# Minibinder substitutions against a Herbiconiux DUF2255 family protein

The target, a DUF2255 family protein from Herbiconiux: MNGWTADELDAIGASEELEISTLRADGTAHRFVPIWVVGLDGALYIRSSHGPESGWFRRAASAPHVIVRAGGVQREVVLRVAAPSATDIDRAYRDKYAVIGAAWIGDLLSPLASSTTREIVPTA

The starting design, a 67-residue minibinder: SFSLEELKEAIRRFKEDKGAFSREELEEFYEEAYRFYTEGYDEEYEDDDELFEEIREFVRELKALLQ

Here is the predicted structure of the unmutated complex.
């Protein structure tokens, strides 16, 4: 069980972007970075469209407790390896973004971006 | 694709005269600005809150114009 309420899933799923905030080495928070987010079977998933070398993903890979916000919801979460197949998560991205994100969806579906797929799971 | 410097120049030109650009130019600006706006592509840019807010506003204005 991922700990999201139905209302949270609805609010985040309806949002075009989710914002993620990671910590700097000195303990200060980075600015919230807008990213894309999809829901599948009661869980939420994120990717780095620029692959594993993006700043936020590198920081989250070493310190996976981060803050996310979208649709009036803000939660502390942990990132973990996604259990669903890449095909199922790709479909969720297409369903949400193929029209509104047509210029960018190809990056999200690339093997490089797919390799960064993470579930976000509430910790508090 | 735009470098960060090319994006900054596009923002400057847009602020000077928003009517100077074809729809195709505005679409290119939107696609490029949105790429910088999301994902924190450039570590140097991520640490510059004022630049980020300029990019965010550029994205919002372009989206409104292109509706």
């Amino acid at each position: 069980m991922n700990g999201w309420t139905a209302d949270e899933l609805d609010a985040i799923g309806a949002s075009e972007e989710l914002e993620i905030s990671t910590l700097r080495a000195d303990g200060t928070a980075h600015r919230f970075v807008p990213i894309w987010v999809v829901g599948l079977d009661g869980a939420l998933y994120i990717r780095s469209s620029h692959g594993p070398e993006s700043g936020w993903f590198r920081r989250a890979a070493s310190a996976p407790h981060v803050i996310v916000r979208a649709g009036g919801v803000q939660r502390e979460v942990v990132l973990r390896v996604a259990a669903p197949s890449a095909t199922d998560i790709d479909r969720a991205y297409r369903d949400k973004y193929a029209v509104i994100g047509a210029a960018w969806i190809g990056d999200l579906l690339s093997p490089l971006a797919s390799s960064t797929t993470r579930e976000i799971v509430p910790t508090a | 694709s735009f470098s960060l410097e090319e994006l900054k120049e596009a923002i400057r030109r847009f602020k000077e005269d928003k009517g100077a650009f074809s729809r195709e130019e505005l679409e290119e600006f939107y696609e490029e600005a949105y790429r910088f706006y999301t994902e924190g592509y450039d570590e140097e840019y991520e640490d510059d809150d004022e630049l980020f807010e300029e990019i965010r506003e550029f994205v919002r204005e372009l989206k409104a114009l292109l509706q």

All structures and effects on binding described here are computed predictions, not measurements.

The target site combines nonpolar surface from P34, W36 and W104 with the polar or charged E16, E17, R31, H50 and R59. In the starting design, binder helix 2 lies against the nonpolar residues, and the following loop reaches target S48, S49 and H50. Acidic residues in binder helices 3 and 4 pair with target arginines. Each variant is built on the running best, initially the starting design.

## 1. E31L and Y34Q

This variant is predicted to lose affinity for the target. Originally, binder E31 rests on target A103 and makes a backbone hydrogen bond to W104. Binder Y34 lies against target W36 and W104 and hydrogen-bonds to E17 and W36. The variant cannot be placed reliably, so the loss of these contacts is only a possible explanation.

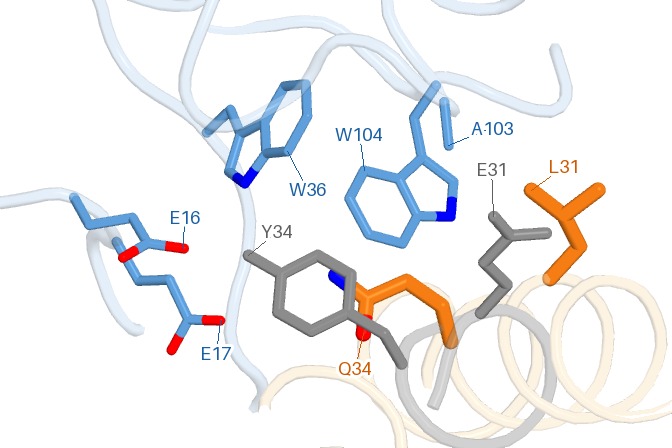
Binder substitutions E31L and Y34Q, with old side chains in gray, new ones in orange and target E16, E17, W36, A103 and W104 in blue. These views use one predicted model apiece and draw its polar contacts as dashes; the text counts only contacts that most of the models share.

## 2. Y37D and E46D

The prediction for this pair is strongly affinity-reducing. Binder Y37 covers target P34, while binder E46 forms a salt bridge with target R59 and a backbone hydrogen bond to R31. No dependable bound structure emerges. Aspartate plausibly makes a poor partner for proline, but the two effects are not separated.

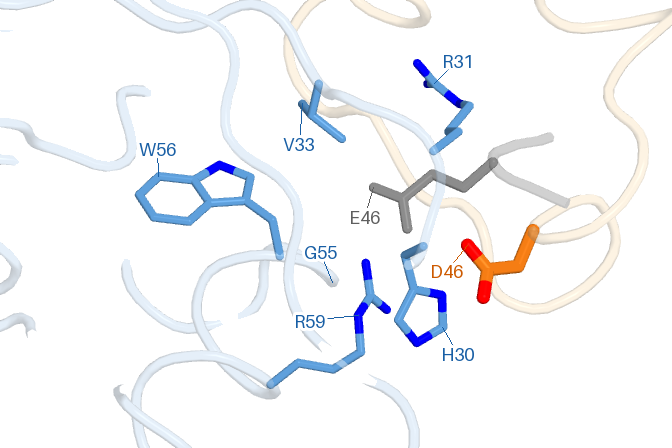
Binder E46D with target H30, R31, V33 and R59.

## 3. G40I

The predicted outcome for G40I is a loss of affinity. The glycine grazes target V33, and the isoleucine only grazes target G55. Binder Y41 gains contact with target S54, but binder E39 loses its packing against target S48 and its hydrogen bond to W56. A branched side chain may distort this loop.

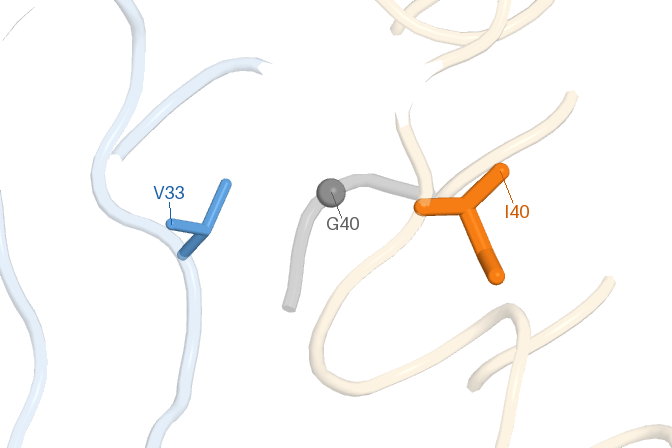
Binder G40I with target V33.

## 4. Y41K

If tested, Y41K is expected to come out ahead of the running best. The tyrosine hardly reaches target H50, whereas lysine lies against it, perhaps because a flexible chain fits more easily than a ring. Binder R35 also gains a hydrogen bond to the backbone of target A103. Y41K is carried forward.

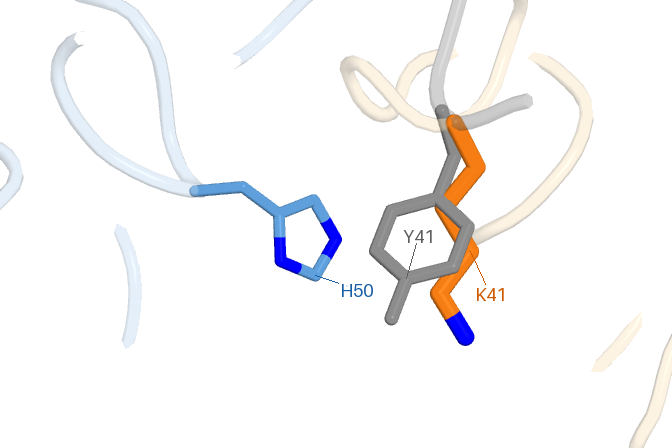
Binder Y41K with target H50.

## 5. E43K and F52Q

This variant is predicted to lose much of its affinity. Binder E43 contacts target G55 and pairs with R58, and binder F52 sits against target R31 and P34. The variant's placement is uncertain. Charge repulsion from the lysine and removal of the aromatic ring could both contribute.

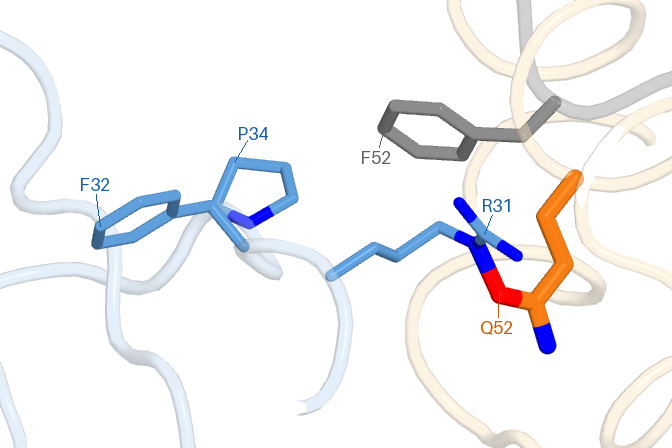
Binder F52Q with target R31, F32 and P34.

## 6. Y30K and D47E

These substitutions are modelled as strongly affinity-reducing. Beforehand, binder Y30 leans on target W104, and binder D47 forms a salt bridge with target R24. Either contact may suffer, but without a trustworthy structure the cause stays open.

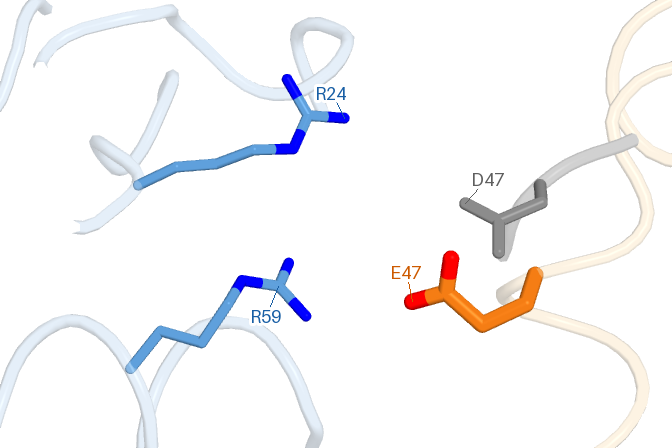
Binder D47E with target R24 and R59.

## 7. E31M and D49E

The computed outcome is a large loss of affinity. Binder M31 contacts target A103 and W104 but lacks the glutamate's backbone hydrogen bond. Binder E49 only brushes target R31, where aspartate makes a salt bridge, suggesting that charge alone is not enough. Binder R35 also moves from target A103 to H50, and binder K41 loses its contact with that histidine.

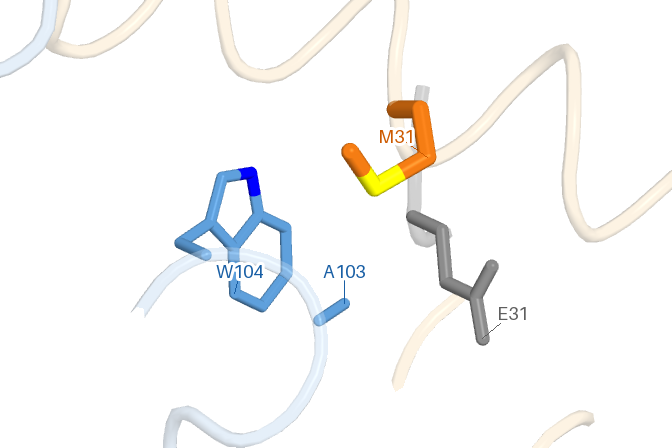
Binder E31M with target A103 and W104.

## 8. D49Q

In a test, D49Q is expected to fall far behind the running best. The neutral glutamine gives up the salt bridge to target R31, and the binder shifts. New contacts form, including one between binder E43 and target R59. However, binder E31 lets go of target A103 and W104, and binder Y34 loses its hydrogen bond to target E17. The short acid at position 49 appears to help position the whole binder.

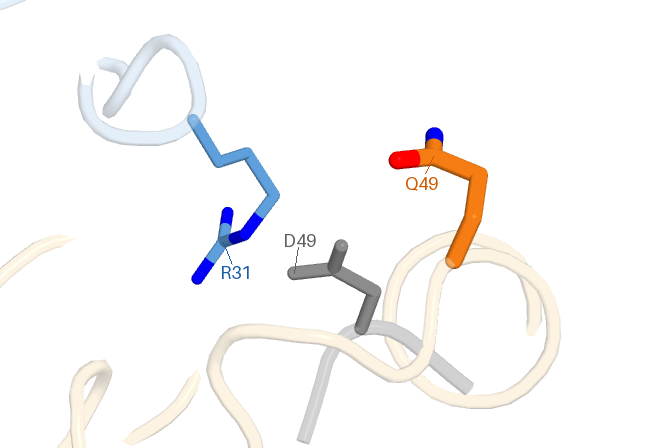
Binder D49Q with target R31.

## 9. Y37I

The Y37I variant is predicted to bind much more weakly. Isoleucine still meets target P34, so the local contact does not explain the drop. Elsewhere, binder R56 gains contacts with target E19 and P34, but binder E31, R35 and K41 lose interactions with target W104, A103 and H50, respectively. Helix 2 may sit differently without the tyrosine.

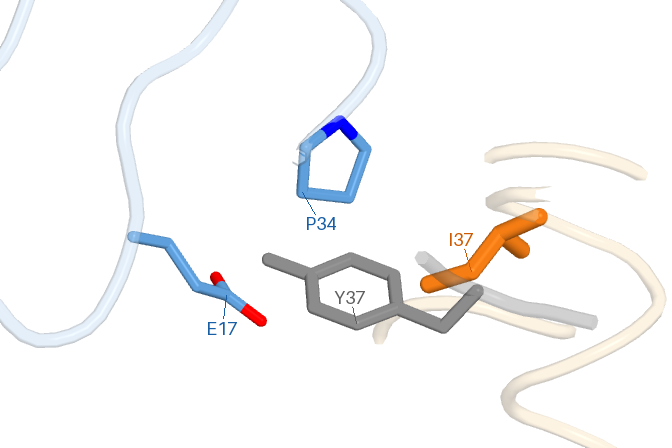
Binder Y37I with target E17 and P34.

## 10. Y37R

Y37R is computed to be affinity-reducing. Arginine exchanges packing against target P34 for a salt bridge with E17. Binder Y34 gains a hydrogen bond to target E16, while binder K63 loses its salt bridge there. The new charge pair apparently does not make up for what is lost.

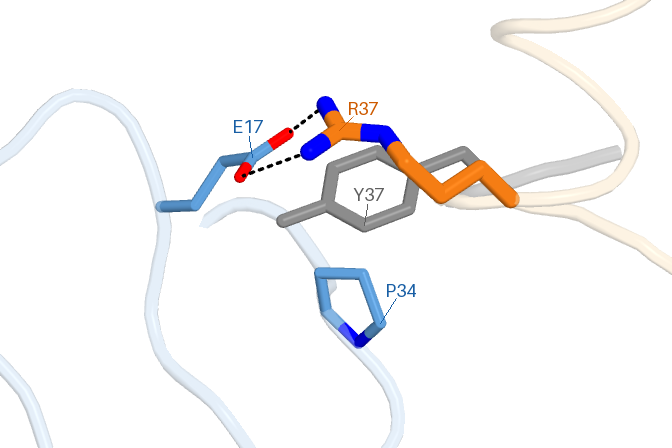
Binder Y37R with target E17 and P34.

## 11. E31D and F52Q

The predicted result is a large loss of affinity. The pair shortens the side chain facing target A103 and removes the ring lying on target R31 and P34. No reliable binding arrangement is found. Both variants containing F52Q fare badly, which casts suspicion on it, though neither tests it alone.

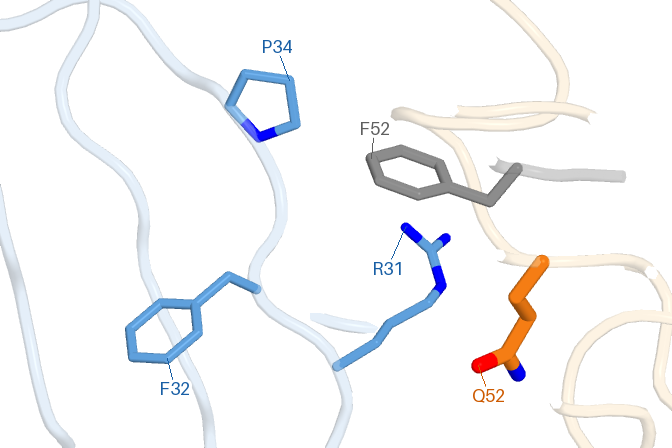
Binder F52Q with target R31, F32 and P34.

## 12. E39F and E46D

If tested, this pair is expected to outperform the running best. Going in, binder E39 hydrogen-bonds to target H50 but lies near the like charge of target D107. Phenylalanine nestles against target W36, S49, W104 and L108, with backbone hydrogen bonds to P34 and W56.

Binder D46 keeps the glutamate's links to target R31 and R59 and adds a backbone hydrogen bond to H30, while binder R35 gains one to target H50. Nonpolar burial, relief of repulsion and extra hydrogen bonding may all help, so neither substitution takes sole credit. Both are carried forward.

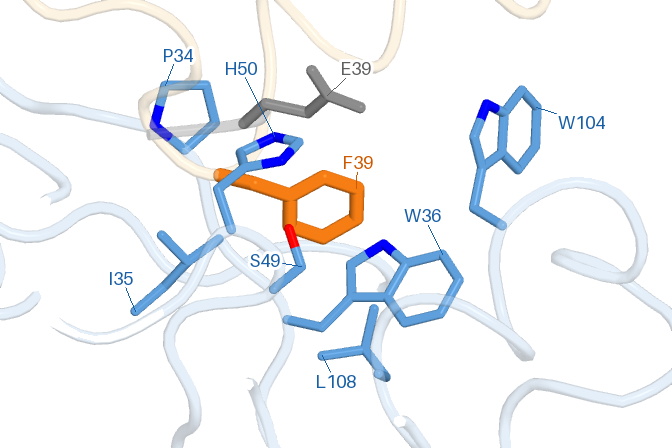
Binder E39F with target P34, W36, S49, H50, W104 and L108.

## 13. Y37W

The Y37W variant is predicted to lose affinity. Tryptophan retains the contact with target P34 and extends onto E17, while binder D46 loses its backbone hydrogen bond to target H30. With aspartate, isoleucine and arginine also falling short, this position seems to suit the particular shape and chemistry of tyrosine.

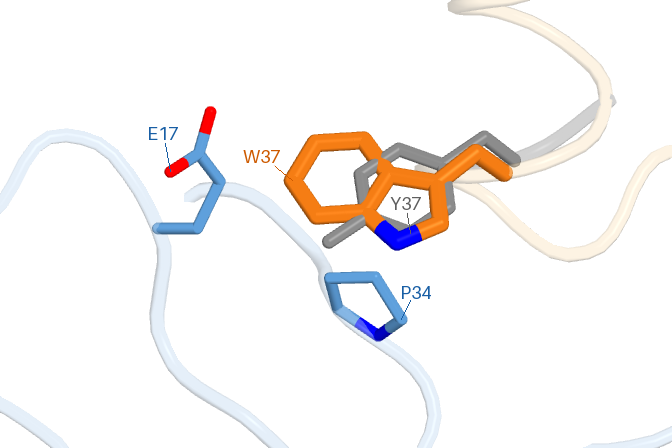
Binder Y37W with target E17 and P34.

## 14. T38I and Y45W

The prediction for this pair is affinity-reducing. Binder T38 contacts target P34, and isoleucine additionally reaches E17, I35 and W36. At binder position 45, either ring only skims target R31. Binder F39 loses its backbone pairing with target P34, and binder Y34 and R35 each lose a contact, so the added bulk may unsettle neighbouring residues.

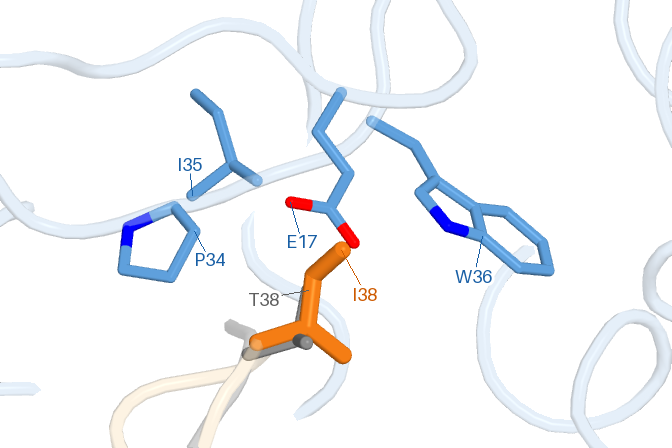
Binder T38I with target E17, P34, I35 and W36.

## 15. Y45V and F58L

The computed outcome is a gain of affinity. Binder V45 makes a backbone hydrogen bond to target R31, which the tyrosine scarcely contacts. Binder position 58 has no lasting target contact before or after, though it could act through the fold. The gain comes despite lost links from binder R35 to target H50 and from binder D47 to target R24. Both substitutions are carried forward, their separate contributions unknown.

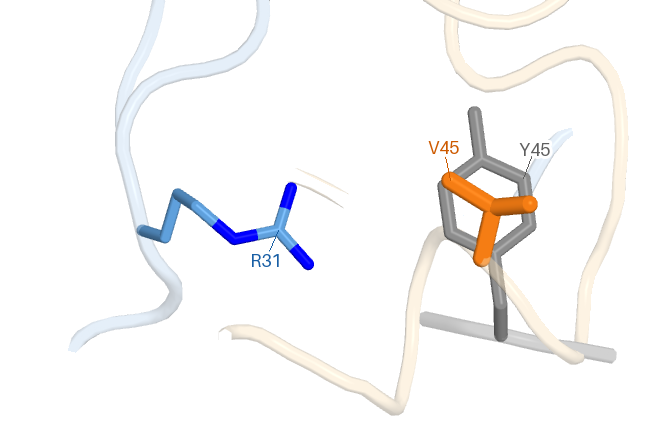
Binder Y45V with target R31.

## 16. D48R and F52Y

In a test, this variant is expected to trail the running best by a wide margin. Binder D48 has a marginal contact with target R31 that arginine lacks, while binder Y52 still lies on target R31 and P34. Binder V45 and D46 lose backbone hydrogen bonds to target R31 and H30, respectively. Either the new positive charge or the added hydroxyl could be responsible.

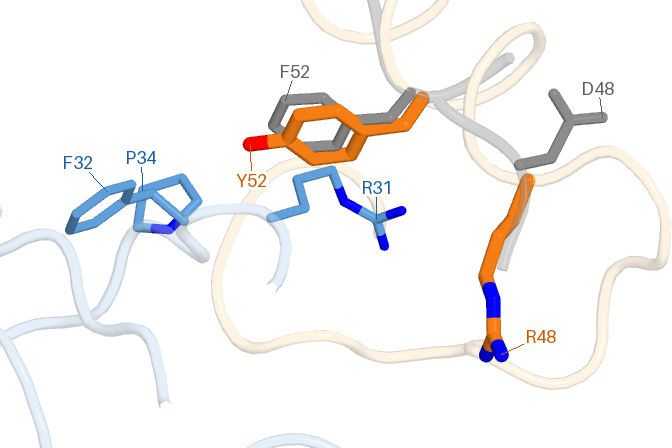
Binder D48R and F52Y with target R31, F32 and P34.

## 17. E31D and D46P

This variant is predicted to lose a great deal of affinity. Binder D31 keeps the backbone hydrogen bond to target W104 but no longer packs against it or A103. Binder P46 touches target V33 and still bonds to R31, but forfeits the R59 salt bridge and the H30 hydrogen bonds. Losses at both positions plausibly contribute.

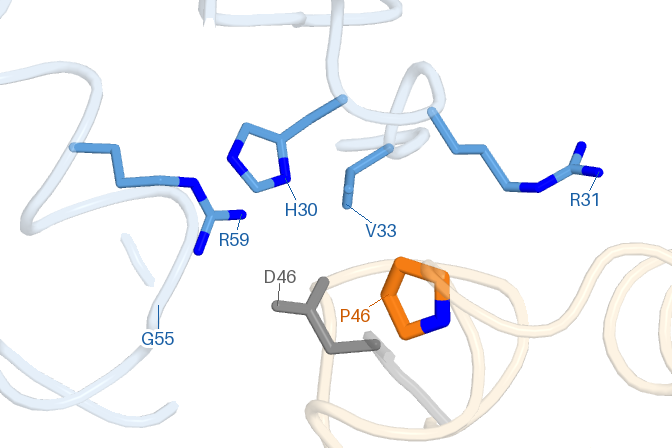
Binder D46P with target H30, R31, V33 and R59.

## The best design and what the target favors

The best design is variant 15, which carries E39F, Y41K, Y45V, E46D and F58L. It is predicted to bind far better than the starting design, and its interface is modelled with confidence.

Its sequence: SFSLEELKEAIRRFKEDKGAFSREELEEFYEEAYRFYTFGKDEEVDDDDELFEEIRELVRELKALLQ

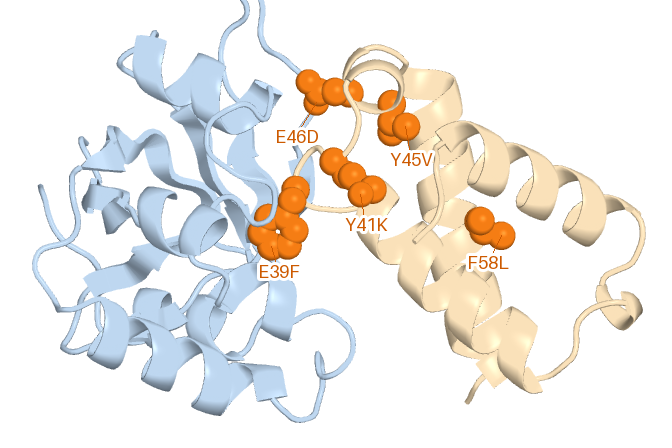
The final complex, with the target in pale blue, the binder in pale orange and side chains that differ from the start as orange spheres.

The predictions favor aromatic binder residues over the target's nonpolar surface. Binder Y30 and Y34 meet target W104, binder Y37 and F52 meet target P34, and binder F39 sits among target I35, W36, S49 and L108. Binder Y34 and Y37 also hydrogen-bond to target E17. Long side chains flank this core, with binder E31 and R35 against target A103 and W104, and binder K41 against target H50.

Beside the target's arginines, the predictions favor short acids: binder D46 for target R59 and binder D49 for target R31. Backbone hydrogen bonds from binder V45 and D46 accompany them.

Single substitutions argue against replacing binder Y37, neutralizing D49 or putting a bulky branched residue at G40. Paired substitutions suggest, less firmly, keeping binder E31 and F52 and avoiding proline at position 46. Extra packing brings no predicted benefit in the variants where it comes at the expense of the backbone hydrogen bonds made by binder F39 or D46.